# A nanobody against a recombinase catalytic domain

A protein surface that mixes aromatic rings with charged side chains sets a binder two tasks at once. It has to cover the rings with something of complementary shape, and it has to leave the neighbouring charges either paired or wet. Our example is a site on a resolvase/invertase-type recombinase catalytic domain-containing protein from Eubacteriales, and the sequence used may be just one domain of that protein.

Target: MEKIKQAWIYCAIDAPEDTHGRLKEQFKRLYDYAEQGEFETIGSSSDCGSRPLMDRPGFRHFIEVAKKGRANVMLVINRNPLSYSSMQLAQIQAMAESLNVEIWSPQEGRIF

The binder is a nanobody (VHH) of 112 residues.

Starting design: EVQLVESGGGLVQAGGSLRLSCVASGITLGDKWLAWYRQPPGNERDWVATIIDDTTFYADSVKGRFTVSRDNAKNTLYLQMNSLEPEDTATYYCWDNDDDIWGQGTLVTVSS

Predicted complex (target, then binder):
Amino acid sequence: MEKIKQAWIYCAIDAPEDTHGRLKEQFKRLYDYAEQGEFETIGSSSDCGSRPLMDRPGFRHFIEVAKKGRANVMLVINRNPLSYSSMQLAQIQAMAESLNVEIWSPQEGRIF
Amino acid sequence: EVQLVESGGGLVQAGGSLRLSCVASGITLGDKWLAWYRQPPGNERDWVATIIDDTTFYADSVKGRFTVSRDNAKNTLYLQMNSLEPEDTATYYCWDNDDDIWGQGTLVTVSS
Repeated sequence: MEKIKQAWIYCAIDAPEDTHGRLKEQFKRLYDYAEQGEFETIGSSSDCGSRPLMDRPGFRHFIEVAKKGRANVMLVINRNPLSYSSMQLAQIQAMAESLNVEIWSPQEGRIF
Repeated sequence: EVQLVESGGGLVQAGGSLRLSCVASGITLGDKWLAWYRQPPGNERDWVATIIDDTTFYADSVKGRFTVSRDNAKNTLYLQMNSLEPEDTATYYCWDNDDDIWGQGTLVTVSS
């Protein structure tokens, strides 16, 4: 059983501000998931709003950490923080493959 | 002129304790998503602990030894570090996730 997956928790909502604590709830759920699934949480980031993924500061932070080999898993609540567009999801899958990272969620397991 | 200012770092013997403080000015820490990170000499910045409202989360390397807390009356975030090891040697930074603001850091050196 693999125990060395180093996970980055990525939280995002499409609203411009988190007035209802949705980002905080995502963090709590993902941290608990990581503890149960033998992921080591090594950091987190979050974004608000509907900017393209590569323009989001929190997502870019993950990319920089992954490029340095410090994270090999990103944990998200589901696909929605990433994109609804099949073209953008394919681009995300290609990026994950090039960085040798996996993307996981509690309900879907490994998404990419 | 928003600032986070860390203090309380210094030289300590292995097995000792330190309490770091992060005082905020120009903003209210309140219920914000706050964290401590550390940067060992010559290395990348590593996550240490997070506090969201009254819930705390810790990196595996510090669980059981470090405690993060906040005092809203003093607008201050704390990191209590016990059973310090030479591997804890680093510059410690506080981070306000909501506003994406970092402090300037406080150096902790743990000698054997």

Residues are numbered sequentially along each chain, not by an antibody convention. All structures here are computed, and every gain or loss reflects a prediction about the interface rather than a measured affinity.

In the starting model, the binder's CDR1 and CDR2 meet a helical stretch of the target that displays L23, K24, F27, K28 and Y31. CDR3 reaches the target's strand residue S46. The framework also takes part: its W47 rests against the target's Y31, T41, I42 and G43, while its E44 and D46 pair with the target's K68 and R70, respectively. In each round we mutate the baseline, meaning the best design so far, and compare the variant with it.

## CDR2 and the target helix

Round 1 makes two mutations in CDR2, F57Y/Y58W. The binder's F57 lies against the target's F27, K28 and Y31, and its Y58 makes a main-chain hydrogen bond to Y31. The result is a predicted gain, and the pair becomes part of the baseline. Y57 touches the same target residues as before and W58 keeps the hydrogen bond, though framework E44 slips off the target's R70. These contacts do not explain the improvement, and we cannot say which mutation is responsible.

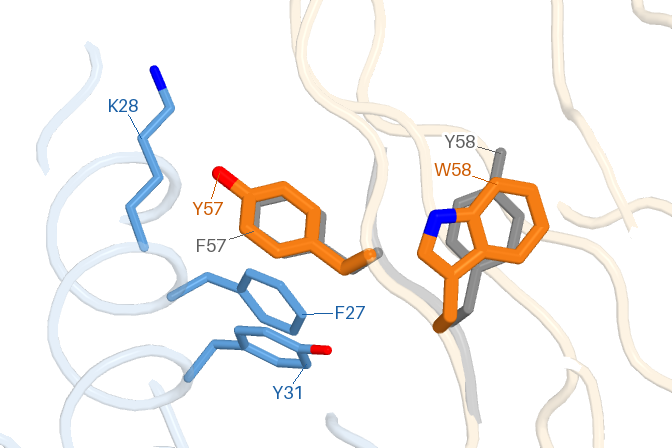
The F57Y/Y58W mutations beside the target's F27, K28 and Y31, with old side chains in gray, new ones in orange and target residues in blue. Dashes in these pictures mark polar contacts in a single prediction; the description keeps to bonds found in a majority of the models.

In round 2, I52S replaces a CDR2 isoleucine that sits against the target's K24 and F27. A large predicted loss follows. Serine makes no lasting contact, and the interface shifts around it: the binder's W33 and D53 lose their contacts with target K24, and its W47 leaves target Y31. New contacts from binder E44, R45 and T50 do not compensate. Serine is probably too small and polar to cover the phenylalanine ring and the hydrocarbon stem of the lysine.

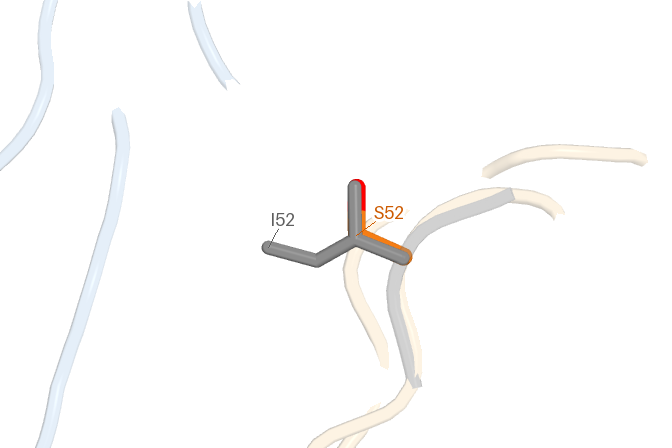
The I52S site, with the old binder laid onto the new pose and no target residue near enough to draw.

Round 3 combines Y57W in CDR2 with N97Y in CDR3. The binder's Y57 covers the target's F27, K28 and Y31, while its N97 hydrogen-bonds to the target's S46. This variant suffers a large predicted loss. It cannot be placed reliably on the target, so there are no new contacts to interpret. Both side chains grow, and crowding at either position is plausible.

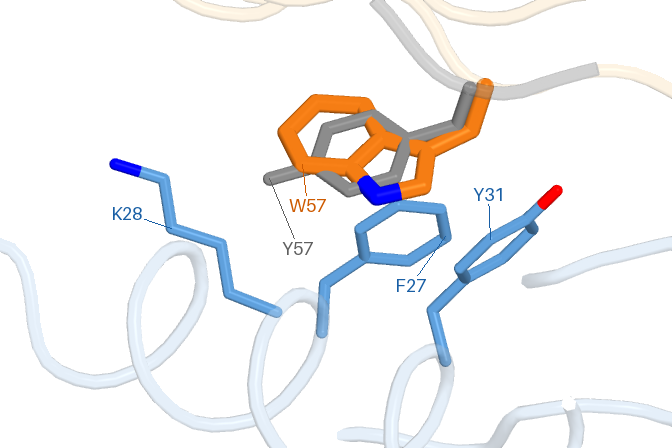
The Y57W mutation, shown with the target's F27, K28 and Y31.

Round 4 tries D53Y/Y57R. In the baseline, the binder's D53 forms salt bridges with the target's K24 and K28, and Y57 still lies across target F27, K28 and Y31. The predicted loss is large, and the model settles on no trustworthy arrangement. Removing an acid and adding a base should both be unfavourable beside two lysines, although this round cannot separate their effects.

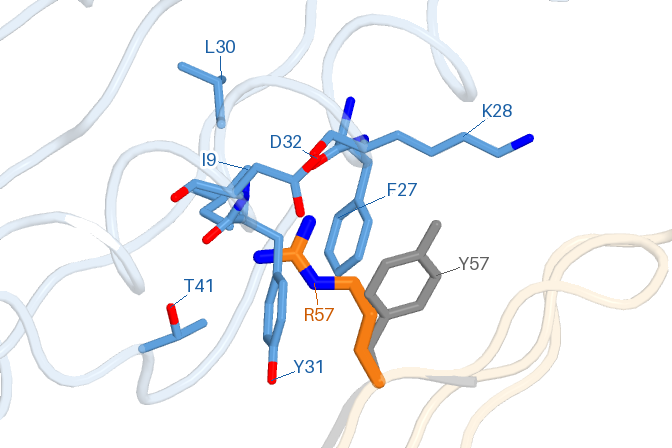
The Y57R mutation, with the variant laid onto the earlier design's pose, among target residues that include F27, K28, L30, Y31 and D32.

## CDR1 and CDR2 around the target's K24 and F27

Round 5 lengthens a CDR1 acid by one methylene group with D31E. The original D31 hydrogen-bonds to the target's K24 through its main chain. The prediction is essentially unchanged, and the baseline stays. E31 only grazes K24, which suggests that the interface depends little on that hydrogen bond.

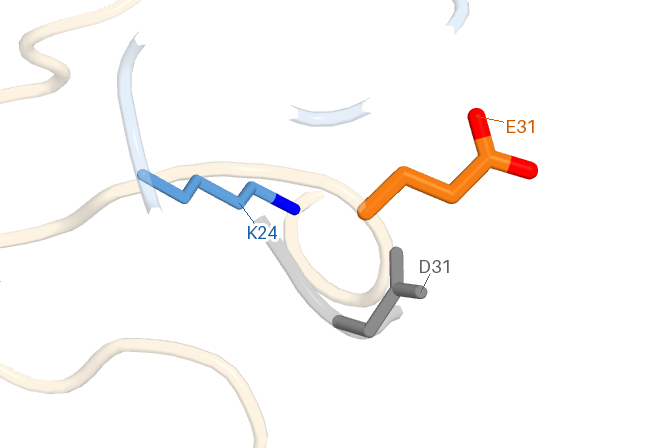
The D31E mutation next to the target's K24.

With T50I, round 6 turns to a CDR2 threonine that touches the target's F27. Here we see a large predicted loss. No dependable binding geometry emerges, so any explanation is tentative. Isoleucine keeps threonine's branched shape but exchanges the hydroxyl for a larger ethyl group, and there may be no room for it. An aromatic neighbour does not guarantee that more hydrocarbon will help.

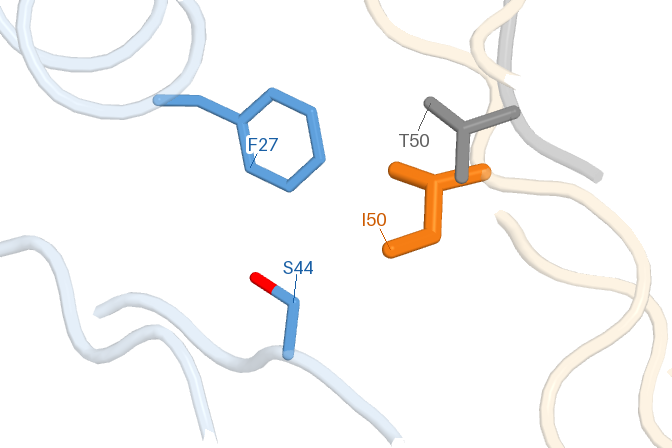
The T50I mutation, with the target's F27 and S44.

Round 7 introduces W33E in CDR1, where the tryptophan spans the target's L23, K24, F27 and S46. The outcome is a predicted loss. E33 hydrogen-bonds to S46 but gives up the rest of that coverage. The binder's N97 loses its own bond to S46, and its W47 leaves target Y31, despite some new contacts from binder E44, D53 and W95. The likely lesson is that a polar contact cannot replace a broad ring lying over a largely nonpolar patch.

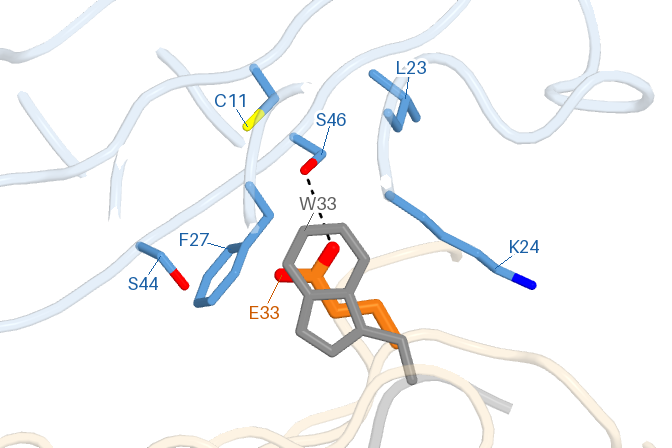
The W33E mutation among the target's C11, L23, K24, F27, S44 and S46.

In round 8, D31N removes the charge from the CDR1 residue whose main chain bonds to the target's K24. This brings neither a predicted gain nor a loss, so D31 is retained. N31 makes the same hydrogen bond. Taken with D31E, the result suggests that neither the charge nor the exact length of this side chain matters much, even with a lysine nearby.

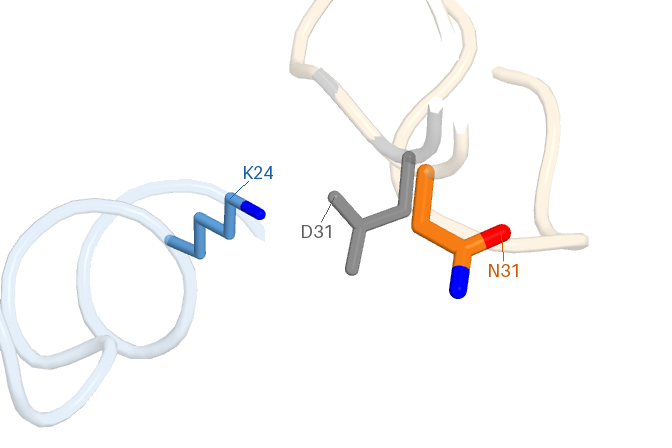
The D31N mutation beside the target's K24.

Round 9 swaps one isomer for another with I52L, at the binder position that contacts the target's K24 and F27. The variant shows a large predicted loss. Yet L52 touches both residues and reaches target K28 as well, so the contacts alone do not account for it. Since serine also fares badly, the position may need isoleucine's particular shape, which branches closer to the main chain than leucine does.

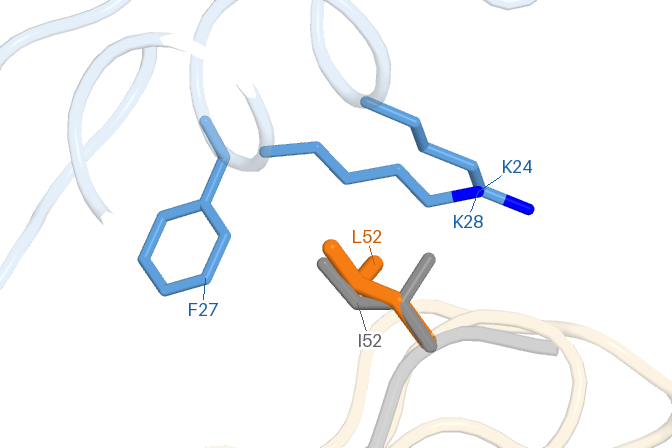
The I52L mutation, with the target's K24, F27 and K28.

Round 10 brings Y57P, replacing the binder ring that lies over the target's F27, K28 and Y31. It ends in a large predicted loss, with the nanobody's placement left uncertain. Proline offers far less surface than tyrosine. It also restricts the main chain and lacks an amide hydrogen, so it may disturb the local fold as well as the contact.

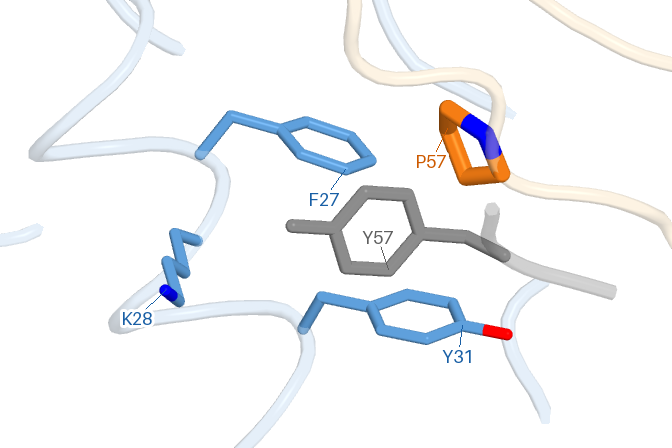
The Y57P mutation, shown against the target's F27, K28 and Y31.

Round 11 tests T50N, again altering the binder threonine that touches the target's F27. The model gives a predicted loss, milder than with isoleucine. N50 makes only glancing contact with target F27 and S44, and the binder's W33 comes away from target S46. Both replacements are larger than threonine, so a snug space suited to a compact side chain would explain both results.

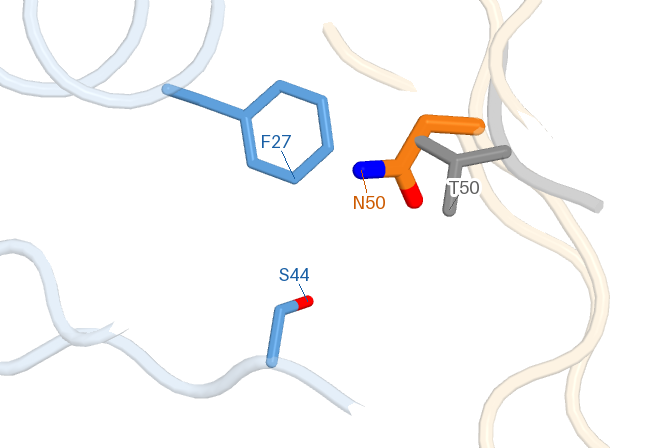
The T50N mutation near the target's F27 and S44.

## The loops at the rim of the site

Round 12 moves to CDR3 with D98Y. The binder's D98 makes only marginal contact with the target's K24. This mutation yields a predicted gain and joins the baseline. Y98 lies against the target's D18 and K24 and hydrogen-bonds to D18. The binder's D53 also fits more closely against K24, while its W33 loses touch with target S46. Tyrosine probably suits this spot because its ring can cover the lysine's stem while its hydroxyl can donate to the acid, which aspartate would tend to repel.

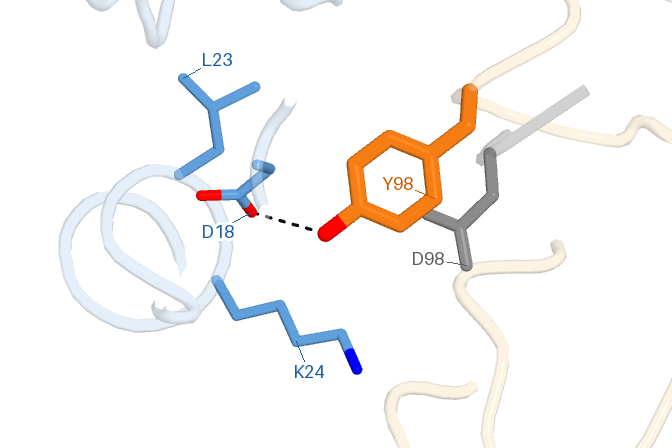
The D98Y mutation, with the target's D18, L23 and K24.

Round 13 makes D54G in CDR2, at a residue with no persistent contact with the target. The result is a large predicted loss. G54 makes no contact either, but the neighbouring D53 loosens against target K24. Framework D60 and K63 also part from target K3, removing a salt bridge and a like-charge encounter, respectively. The effect is presumably indirect: aspartate may help hold the loop's shape, whereas glycine adds flexibility.

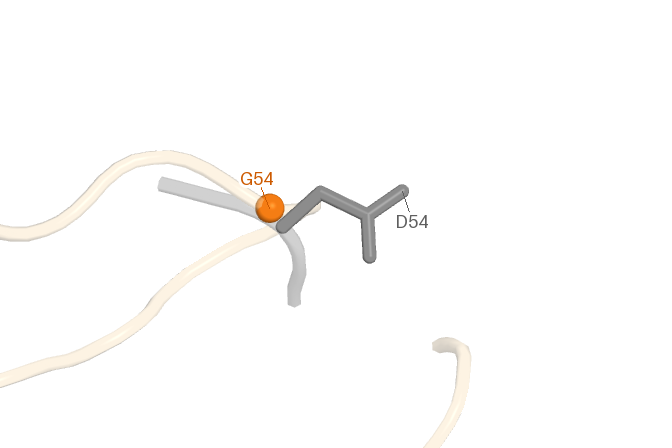
The D54G site, where no target residue is close enough to be drawn.

Round 14 reverses a CDR3 charge with D100R. The binder's D100 just brushes the target's P57. A predicted gain results, and R100 is carried forward. It forms a salt bridge with the target's D47, hydrogen-bonds to the main chain of target S46 and rests against P57. Framework D60 also gains contact with target E40. Arginine's reach and positive charge probably let it engage an acid and a carbonyl that aspartate could not use.

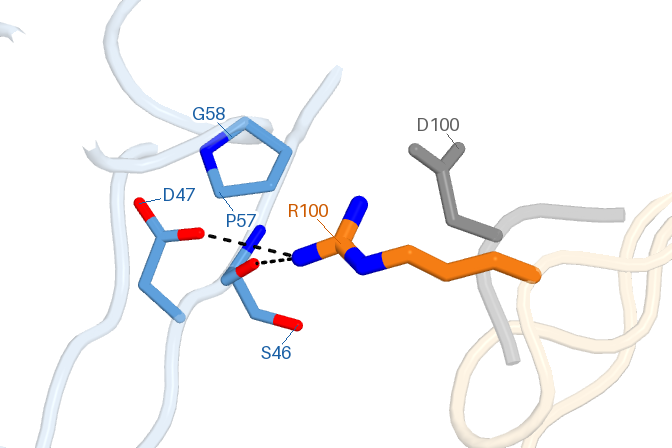
The D100R mutation among the target's S46, D47, P57 and G58.

Round 15 applies Y57R by itself, at the CDR2 position covering the target's F27, K28 and Y31. We get a large predicted loss and no reliable model of the complex. The arginine from round 4 is therefore enough to do the damage, at least on this baseline. It probably fits the aromatic patch poorly, and it brings positive charge close to K28. Across the variants tried, the predictions accept only phenylalanine and tyrosine here.

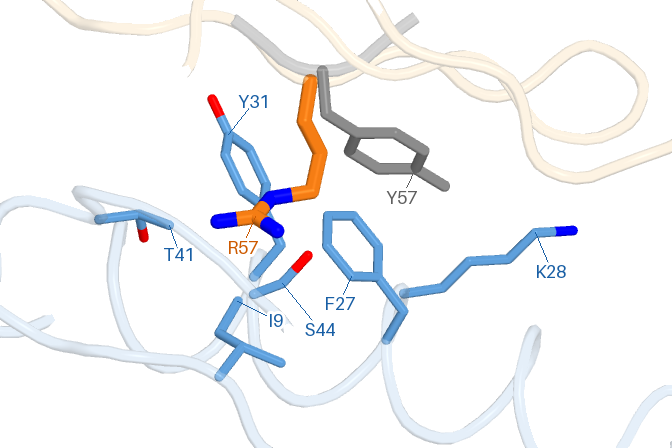
The Y57R mutation, with the variant laid onto the earlier design's pose, near target residues that include F27, K28, Y31 and T41.

Round 16 pairs D53S with Y98T. The binder's D53 makes salt bridges to the target's K24 and K28, and its Y98 contacts target K24 and hydrogen-bonds to target D18. Together the mutations give a large predicted loss. S53 manages only a hydrogen bond to K24, T98 holds no stable contact, and the binder's D31 loses its bond to K24. Weaker engagement of this lysine from several sides is a likely cause, but neither mutation can be blamed alone.

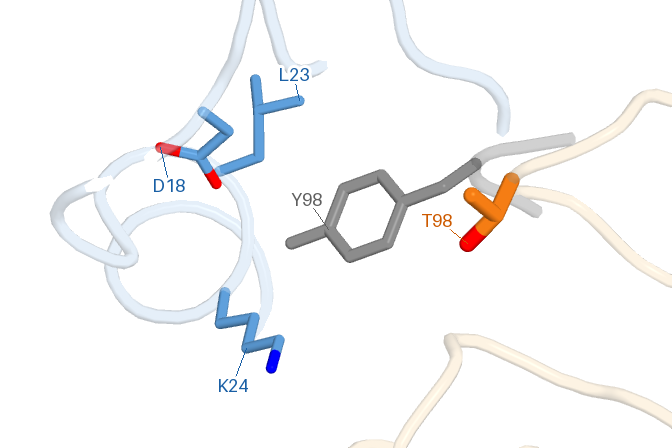
The Y98T mutation, with the target's D18, L23 and K24.

## The interface as a whole

The best design is the baseline set in round 14, carrying F57Y/Y58W/D98Y/D100R. It shows a large predicted gain over the starting nanobody, and its interface is modelled with confidence.

Final design: EVQLVESGGGLVQAGGSLRLSCVASGITLGDKWLAWYRQPPGNERDWVATIIDDTTYWADSVKGRFTVSRDNAKNTLYLQMNSLEPEDTATYYCWDNYDRIWGQGTLVTVSS

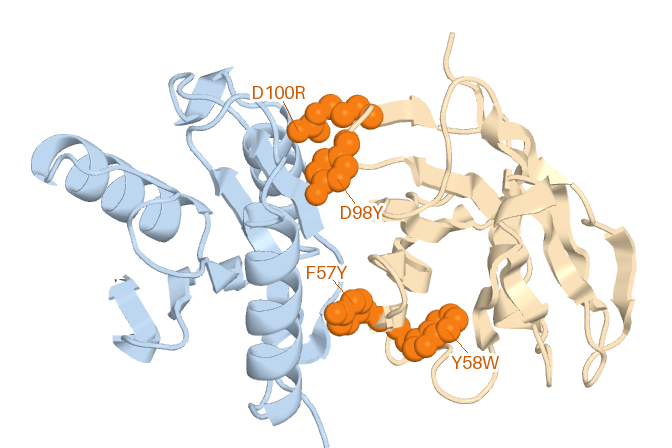
The whole final complex, with the target in pale blue, the binder in pale orange and the side chains that differ from the start as orange spheres.

The predictions favor a closely fitted core around the target's F27. On the binder, that means a broad ring at W33, a compact threonine at 50, isoleucine specifically at 52, and a six-membered aromatic ring at 57, best seen as Y57 together with W58. They disfavor an acid at 33, larger residues at 50, serine or leucine at 52, and proline or arginine at 57. The framework contacts of W47, E44 and D46 are present in the best design, but no round tests them.

Around that core, the predictions favor matching the local charge. The binder's Y98 bridges the target's D18 and K24, and its R100 pairs with target D47. Binder D53, facing target K24 and K28, and binder N97, facing target S46, look worth keeping, although each is changed only alongside another mutation. Position 31 of the binder tolerates both conservative substitutions tried, whereas glycine at 54 is best avoided even though that position does not touch the target.